Biochemist: The target is a hotdog fold thioesterase from bacteria, and the binder is a 90-residue minibinder.
Target sequence: MTAMAGQLDGLPTYLGIRTTHVGPAVMTAELDVRPDLLNPFGTLHGGVLSALVDHVLGAVLYPVIERGRWAATTEFKLNLLAAVRDGTLTARSTIVSLTRRTAVVQVEVDNDGRLCGLAQGTVLIAQPRQPDGDR
Starting binder sequence: PSKADRELADRVIQFLEFGMGQIVTQAKHMTFEQIERLHEDVVEAVEALLAKIKDPELRKELEEELQFFKEEFDEYMAELEEEEEEEEEQ

Folding the sequences together gives this model.
């Protein structure tokens, strides 16, 4: 289960998101800003910050939820606080509320020590449904 | 063991699995120091969980799991260091 927490192929891997710190109820991930992630005006696409935020909202839960369950983000708000042009993004997620079925997670994103994003999201903790046979 | 101890035991195992998975899948994108720091974070988090377990036999069993994780990590790091030396020679 833990190896399945978005660590293999996919968008986080394509973007180069890497986990650099973990603890109970907290996680830090980093992403190096590459020229191909910038818009034509030389600033990072907001969608990249959103992808980083979504990743750490879910990933922080896998060590602490029941085996066989997974985390599905249902919503989050992201405040874009500063333009990002280069360097490294550091996202720190913290579980602020955890029940059997839901979690609320806060995320702070820094760009080389400067706060550039702030988010809070709700995550559903669910089990994959079995196929009905016609799926 | 109590229900609380069983839940803590589950978290210990899950944290170890999560940590090794993070290390193995992303090591080629990290420096040796970053990988070591991540390993230390996992160990510290698991030690904190172990300290909360009241059943001494369960705690001992899980401490053996943590020791196995540390040995597995050491072997993995040795393999990574050999791969980097081979790339530099070529």
């Amino acid at each position: 289960m833990t190896a399945m927490a978005g660590q293999l192929d996919g968008l986080p891997t394509y973007l180069g998101i890497r986990t650099t710190h973990v603890g109970p109820a907290v996680m830090t991930a980093e992403l190096d800003v590459r020229p191909d992630l910038l818009n034509p005006f030389g600033t990072l696409h907001g969608g990249v910050l959103s992808a980083l935020v979504d990743h750490v909202l879910g990933a922080v839960l896998y060590p602490v939820i029941e085996r066989g369950r997974w985390a599905a983000t249902t919503e989050f708000k992201l405040n874009l606080l500063a333009a990002v042009r280069d360097g490294t993004l550091t996202a720190r997620s913290t579980i602020v509320s955890l029940t059997r079925r839901t979690a609320v997670v806060q995320v702070e994103v820094d760009n080389d020590g400067r706060l550039c994003g702030l988010a809070q999201g709700t995550v559903l903790i669910a089990q994959p449904r079995q196929p009905d046979g016609d799926r | 063991p109590s229900k609380a101890d069983r839940e803590l035991a589950d978290r210990v195992i899950q944290f170890l699995e999560f940590g090794m998975g993070q290390i193995v899948t992303q090591a080629k994108h990290m420096t040796f120091e970053q990988i070591e720091r991540l390993h230390e974070d996992v160990v510290e988090a698991v030690e904190a969980l172990l300290a909360k377990i009241k059943d001494p036999e369960l705690r001992k069993e899980l401490e053996e799991e943590l020791q196995f994780f540390k040995e597995e990590f050491d072997e993995y790091m040795a393999e990574l260091e050999e791969e980097e030396e081979e790339e530099e020679e070529q």
None of the changes in binding discussed here was measured; every structure and every outcome is a computed prediction. The first round makes two mutations in the binder's helix 1, D10E and G21Y. How does the pair fare against the parent?

Structural biologist: It is inferior by the score, so the parent stays. Neither position has a steady contact with the target, before or after. D10E keeps its negative charge, while G21Y adds a large aromatic side chain that finds no steady partner. The contacts don't explain the drop.

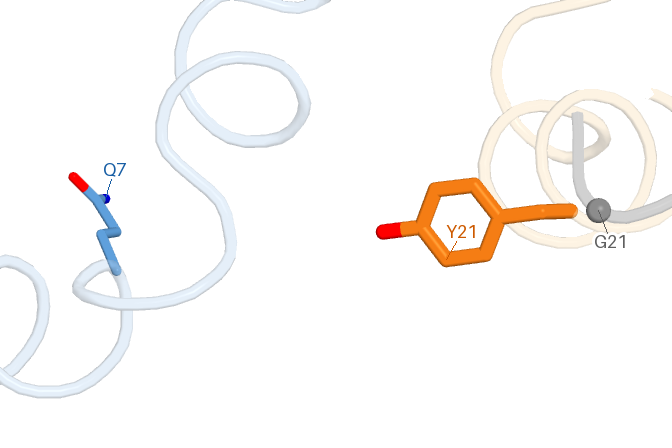
Close-up of G21Y with the target's Q7; the old side chain is gray, the new one orange and the target blue. Dashes in these pictures mark polar contacts in a single prediction; the description keeps to bonds found in a majority of the models.

Biochemist: Next come I13L and Q26D, both in helix 1. One swaps similar nonpolar side chains, the other an amide for an acid. What happens?

Structural biologist: The double mutant is inferior by the score and is dropped. Position 13 only grazes the target's R67, as isoleucine or as leucine. Q26 packs against the target's R18 and T19 and hydrogen-bonds to the backbone of T19. D26 keeps that bond and the R18 packing, adds a bond to T19 itself, and loses the packing there. That mixed exchange doesn't clearly account for the result, and neither mutation can be blamed alone.

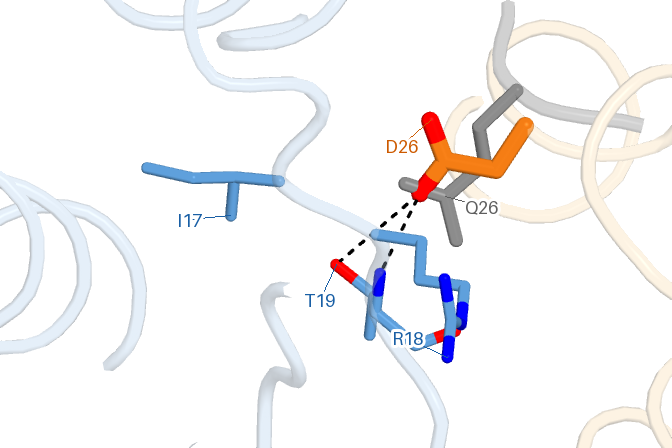
Close-up of Q26D with the target's I17, R18 and T19.

Biochemist: Now three together: E17Q in helix 1, with R37D and L38E in helix 2.

Structural biologist: This one is far inferior by the score. The model settles on no reliable placement for the variant, so only the parent's contacts can be read. There, E17 forms a salt bridge with the target's R67, L38 packs on H21 and V22, and R37 touches nothing steadily. A likely reason is charge: glutamine can't pair ionically with R67, and L38E puts a charge where a nonpolar side chain was packed. The three changes are not separated.

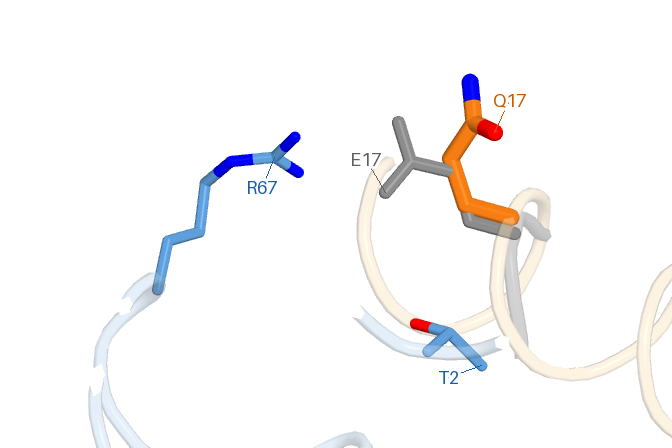
Close-up of E17Q, laid onto the earlier design's pose, with the target's T2 and R67.

Biochemist: With the parent still the starting design, the next round pairs I13L with F15Y, a phenylalanine gaining a hydroxyl. Both are in helix 1.

Structural biologist: Inferior by the score, so neither is kept. F15 packs on the target's V22, G23, P24 and P63. Y15 holds V22 and P63, picks up V64, and hydrogen-bonds to the backbone of G23, but its packing on G23 and P24 goes. In helix 2, A45 also loses its contact with P24. The lost packing may outweigh the new bond, though I13L is present too and still only grazes R67.

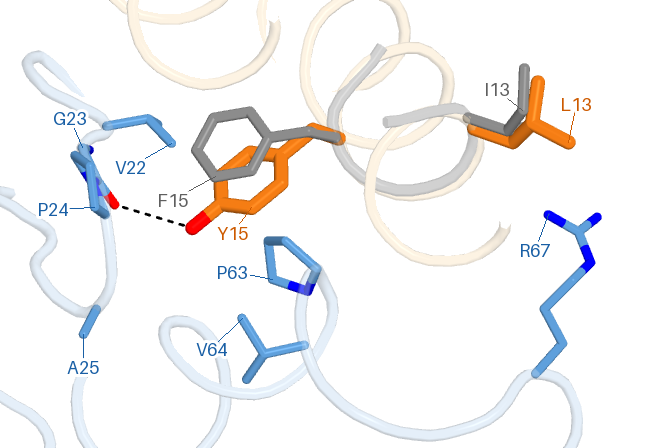
Close-up of F15Y and I13L with the target's V22, G23, P24, A25, P63, V64 and R67.

Biochemist: What about Q14W in helix 1 with R37H in helix 2?

Structural biologist: By the score, the pair is inferior to the parent. Q14 hydrogen-bonds to the backbone of the target's Y62 and I65 and packs on P63 and R67. W14 reaches T2, M4 and Y62 and stays on R67, but keeps only the backbone bond to Y62 and leaves P63. Perhaps the bulky ring gains surface at the expense of polar pairing. Position 37 makes no steady contact either way.

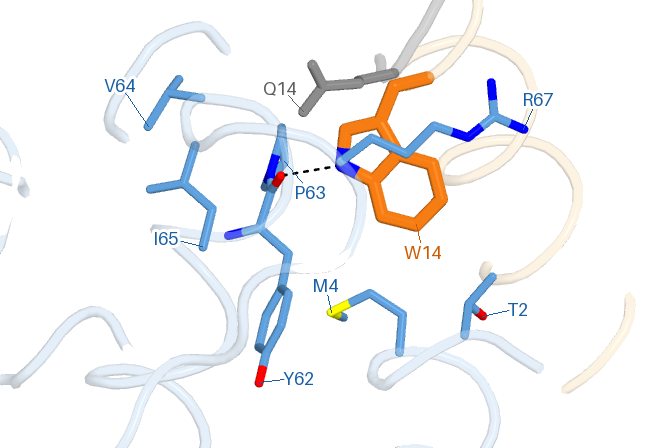
Close-up of Q14W with the target's T2, M4, Y62, P63, V64, I65 and R67.

Biochemist: The following round has E17R and F18M, neighbors in helix 1. One reverses a charge, the other trades an aromatic ring for a flexible nonpolar chain.

Structural biologist: Far inferior by the score, and the variant has no dependable modelled pose. In the parent, E17 pairs with the target's R67, and F18 packs on V22 and P63. The simplest inference is repulsion, since E17R would set one positive charge near another. The share owed to F18M can't be told.

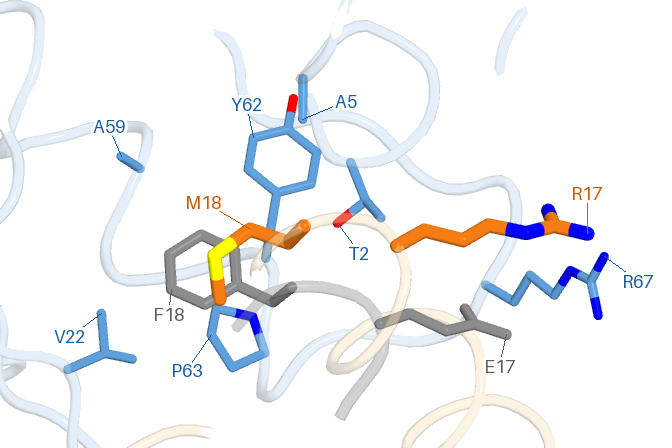
Close-up of F18M and E17R with the target's T2, A5, V22, A59, Y62, P63 and R67.

Biochemist: Then F18I in helix 1, plus L38F and V42T in helix 2. Two of those stay nonpolar.

Structural biologist: The triple mutant is far inferior by the score, again without a trustworthy pose. The parent's F18 sits on the target's V22 and P63, its L38 on H21 and V22, and its V42 only grazes V22. Being nonpolar is evidently not enough to rescue this combination; shape may matter as well, but the round doesn't say at which position.

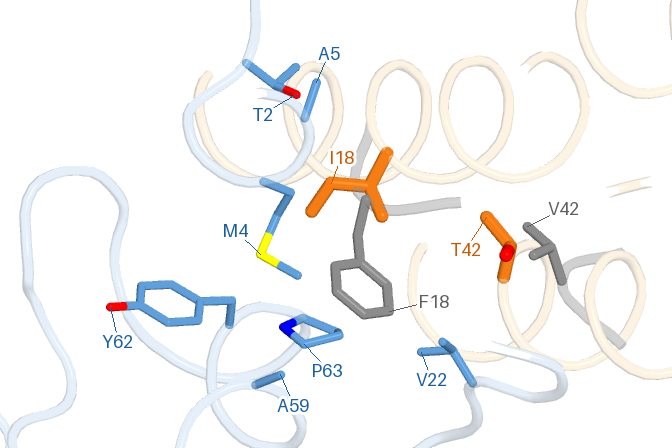
Close-up of F18I and V42T with the target's T2, M4, A5, V22, A59, Y62 and P63.

Biochemist: F15Y returns, this time beside Q14N, which shortens the neighboring amide. Does the company change anything?

Structural biologist: This pair is superior by the score, so N14 and Y15 both enter the parent. N14 hydrogen-bonds to the backbone of the target's P63 and I65 and to R67, and packs on P63. Y15 hydrogen-bonds to the backbone of G23 and A25 while packing on G23 and P63. The packing of F15 on V22 and P24 is gone, as is A45's on P24. Extra polar pairing probably helps, but F15Y was inferior alongside I13L, so it earns no credit by itself.

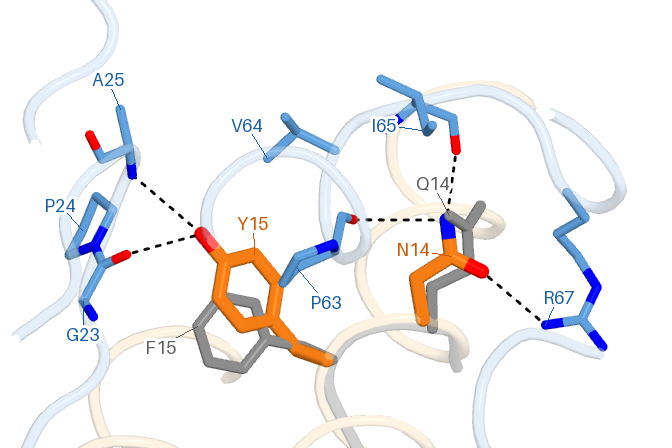
Close-up of Q14N and F15Y with the target's G23, P24, A25, P63, V64, I65 and R67.

Biochemist: From that new parent, the next set is Q22E and T25I in helix 1 and L38M in helix 2.

Structural biologist: Far inferior by the score, and the parent stands. Before the change, Q22 packs on the target's G6 and hydrogen-bonds to T19, T25 packs on Q7, and L38 covers H21 and V22. The variant gives no confident placement to compare. L38M stays nonpolar, so polarity can't be the problem there, and nothing isolates the cause among the three.

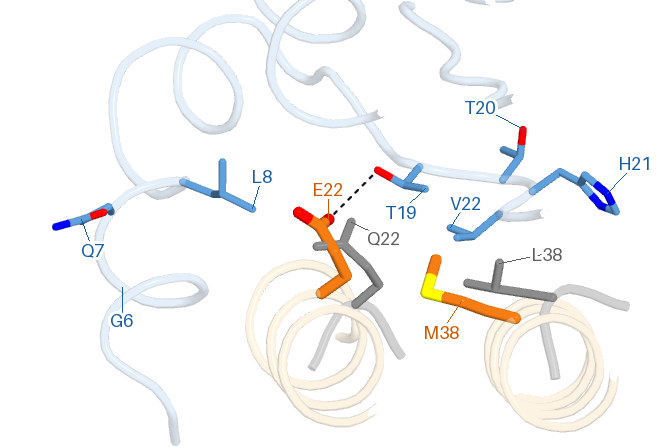
Close-up of L38M and Q22E with the target's G6, Q7, L8, T19, T20, H21 and V22.

Biochemist: I13L appears again, now with L50I in helix 2. Both are exchanges between leucine and isoleucine.

Structural biologist: It is inferior by the score. Position 13 still only brushes the target's R67, and position 50 has no steady contact. Elsewhere, D10 gains packing on R67, Y15 on V22 and F18 on M27, while F18 leaves Y62 and D41 leaves V22. Those shifts point both ways and don't explain the result.

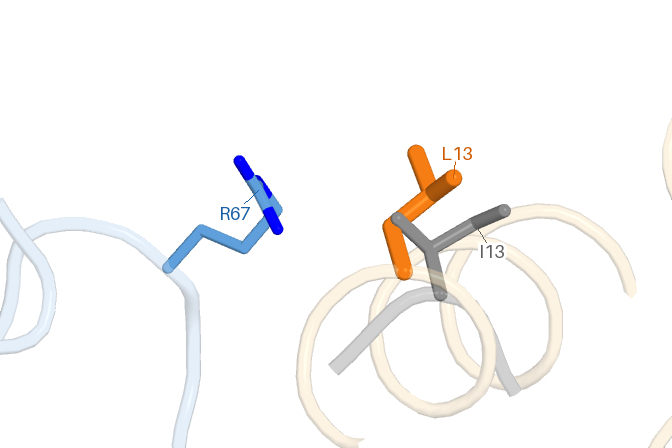
Close-up of I13L with the target's R67.

Biochemist: Next, R11P and I13R in helix 1, with L38S in helix 2.

Structural biologist: Far inferior by the score, so all three go. R11 packs on the target's V64, whereas P11 just grazes P63. R13 makes no more of R67 than I13 did. S38 gives up firm packing on H21 and V22 for faint touches on T19 and V22. Q22 also loses its hydrogen bond to T19, and Q26 its packing there. Serine is small and polar, which plausibly suits that nonpolar contact poorly, but the other two mutations may contribute.

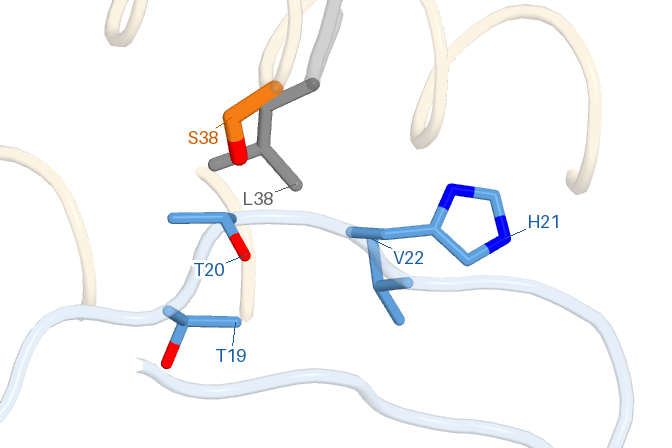
Close-up of L38S with the target's T19, T20, H21 and V22.

Biochemist: Two helix 2 mutations follow, R37N and E44A. Each removes a charge.

Structural biologist: The result is level with the parent by the score, and the parent is retained. Neither position has a steady contact with the target in either version, which fits the lack of change. F18 does lose its packing on the target's Y62 in this model, without a visible penalty.

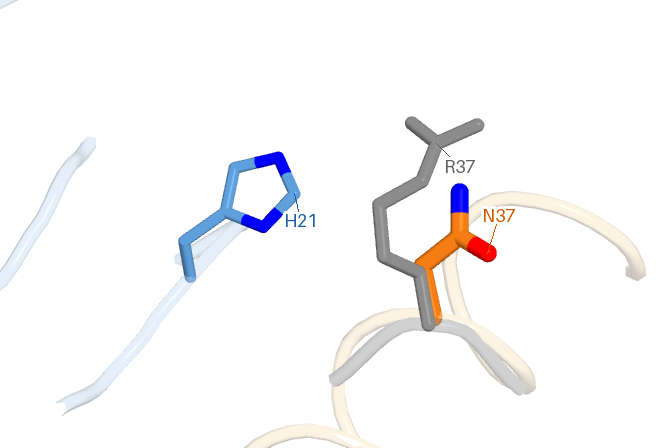
Close-up of R37N with the target's H21.

Biochemist: Now D10I, Y15R and E17A, all in helix 1.

Structural biologist: Far inferior by the score, with no reliable pose for the variant. In the parent, D10 grazes the target's R67, E17 forms a salt bridge with it, and Y15 hydrogen-bonds to the backbone of G23 and A25 while packing on G23 and P63. The set removes two negative charges and adds a positive one on the face near R67, a likely handicap, though no single mutation can be singled out.

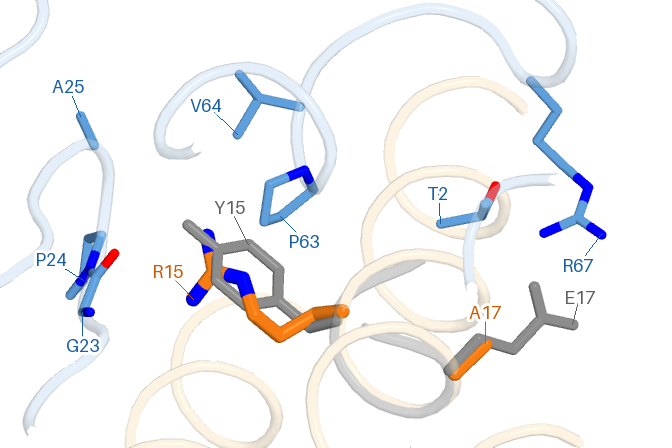
Close-up of Y15R and E17A, laid onto the earlier design's pose, with the target's T2, G23, P24, A25, P63, V64 and R67.

Biochemist: What do two histidines do, F18H in helix 1 and L38H in helix 2?

Structural biologist: Together they are far inferior by the score. The parent's F18 packs on the target's V22, Y62 and P63, and its L38 on H21 and V22. Histidine is more polar than either side chain it replaces, which probably weakens nonpolar packing. With no confident pose, the two effects can't be divided.

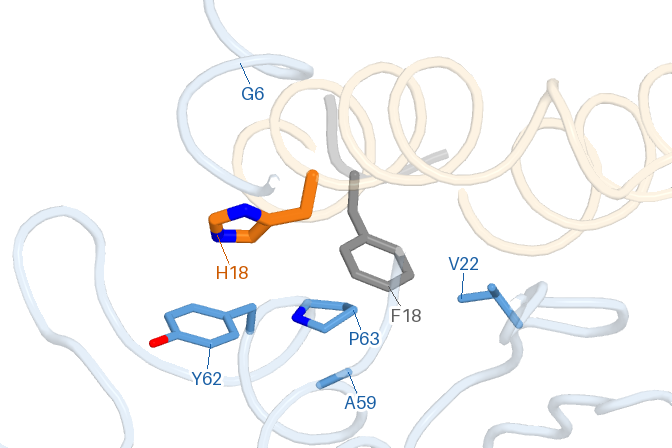
Close-up of F18H with the target's G6, V22, A59, Y62 and P63.

Biochemist: Y15W in helix 1 comes with A45G in helix 2. Could a larger ring do the work of tyrosine?

Structural biologist: The pair is inferior by the score. W15 packs on the target's V22, G23, P24 and P63, but the hydrogen bonds Y15 made to the backbone of G23 and A25 are absent. The whole pose shifts, and N14 loses its bond to R67 and its packing on P63. More aromatic surface seems not to replace the lost polar pairing. Position 45 has no steady contact in either version, and its part is unresolved.

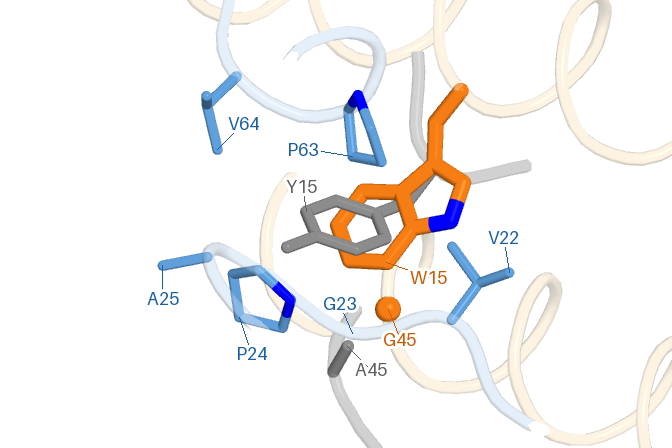
Close-up of Y15W and A45G with the target's V22, G23, P24, A25, P63 and V64.

Biochemist: Position 45 comes up again as A45V, together with H29N in the loop between the helices.

Structural biologist: Superior by the score, so N29 and V45 join the parent. Where A45 had no steady contact, V45 packs on the target's G23; valine's larger nonpolar side chain may be what helps. Position 29 grazes R18 before and after. R37 also gains packing on H21, while F18 loses Y62. The two mutations were not tested apart.

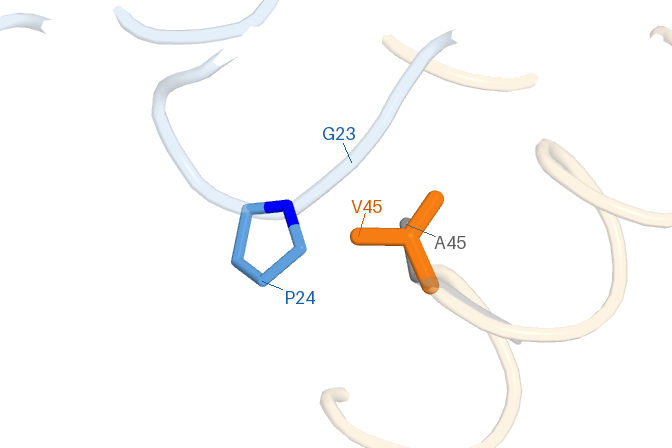
Close-up of A45V with the target's G23 and P24.

Biochemist: On that parent come Q22H and Q26D in helix 1 and H39K in helix 2.

Structural biologist: The triple mutant is superior by the score, and all three are carried forward. H22 keeps Q22's packing on the target's T19 and its hydrogen bond there, and adds packing on L8. D26 still packs on R18 and bonds to the backbone of T19, but gives up Q26's other contacts with T19. F18 gains T19 and M27; R37 loses H21. Position 39 touches nothing steadily. H22's extra contact is a plausible contributor. Q26D was inferior beside I13L, so its own effect remains open.

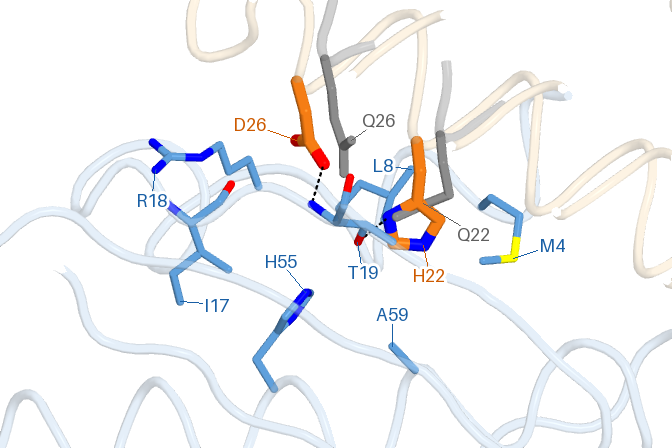
Close-up of Q22H and Q26D with the target's M4, L8, I17, R18, T19, H55 and A59.

Biochemist: E17D shortens the acid in helix 1, and E47K reverses a charge in helix 2. Where does that land?

Structural biologist: Level with the parent by the score, so the parent is unchanged. D17 keeps the salt bridge to the target's R67, which suggests that the negative charge matters more than the side chain's length. Position 47 has no steady contact either way.

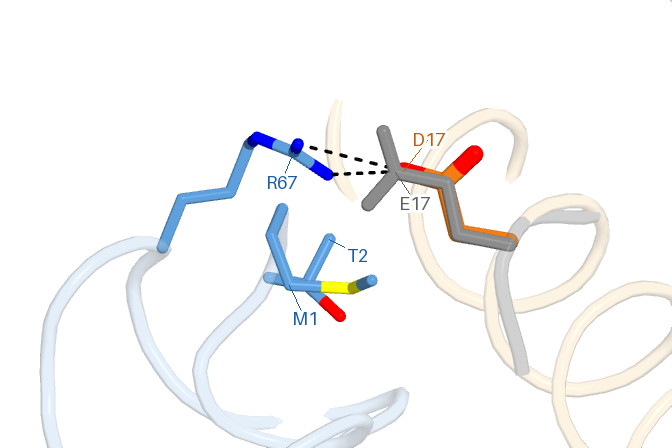
Close-up of E17D with the target's M1, T2 and R67.

Biochemist: And D26Q in helix 1, reversing an earlier mutation, with V45S in helix 2?

Structural biologist: Far inferior by the score; D26 and V45 stay. Q26 actually regains packing on the target's T19 and a hydrogen bond to it, keeping its R18 and backbone contacts. S45 merely grazes V22, G23 and P24, where V45 packs on G23. Losing nonpolar contact at 45 is the likelier problem, but the mutations came together.

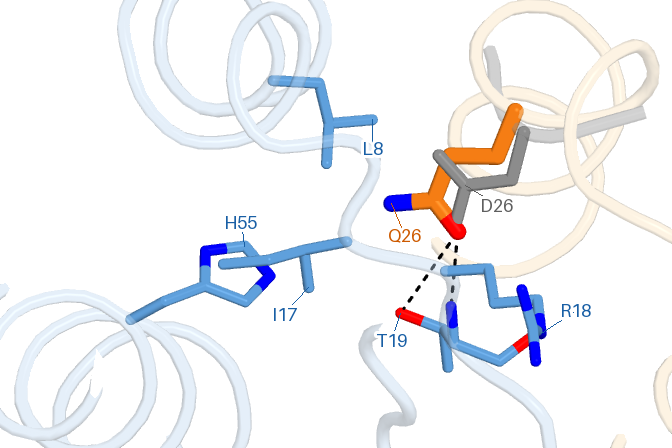
Close-up of D26Q with the target's L8, I17, R18, T19 and H55.

Biochemist: Which design stands as the overall best?

Structural biologist: The parent that took in Q22H, Q26D and H39K. It also carries Q14N, F15Y, H29N and A45V, and it is far superior to the starting design by the score.
Final binder sequence: PSKADRELADRVINYLEFGMGHIVTDAKNMTFEQIERLKEDVVEVVEALLAKIKDPELRKELEEELQFFKEEFDEYMAELEEEEEEEEEQ

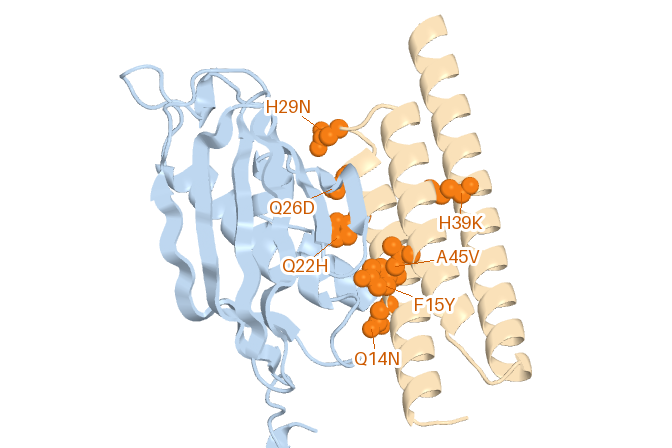
The whole final complex, target pale blue and binder pale orange, with the side chains that differ from the start as orange spheres.

Biochemist: So what does this target want from a binder?

Structural biologist: The predictions favor an acid at binder position 17, facing the target's R67. Aspartate serves as well as glutamate, while every set that removed the charge was far inferior.

At 18 and 38, they favor keeping phenylalanine and leucine. F18 packs on the target's T19, V22, M27 and P63, and L38 on T19, H21 and V22. Every set that changed either was far inferior, even with other nonpolar residues, though always in company.

At 14 and 15, compact polar pairing looks best. N14 bonds to R67 and the backbone of P63 and I65; Y15 combines packing with a bond to the backbone of G23. Tryptophan at either place came with inferior results.

Valine at 45 is favored for packing on G23; glycine and serine appeared only in inferior sets. Histidine at 22 is promising against L8 and T19. Position 26 can be aspartate or glutamine as far as the T19 backbone bond goes, so the choice is unsettled. D41, never varied, hydrogen-bonds to H21 and is sensibly left alone.

What to avoid is losing the negative charge near R67, or putting polar or charged side chains at 18 and 38. I13L also deserves caution: it was inferior each time, but never tested alone. Positions 37, 44 and 47, with little or no steady contact, look freer to change, as R37N with E44A and E47K with E17D were level.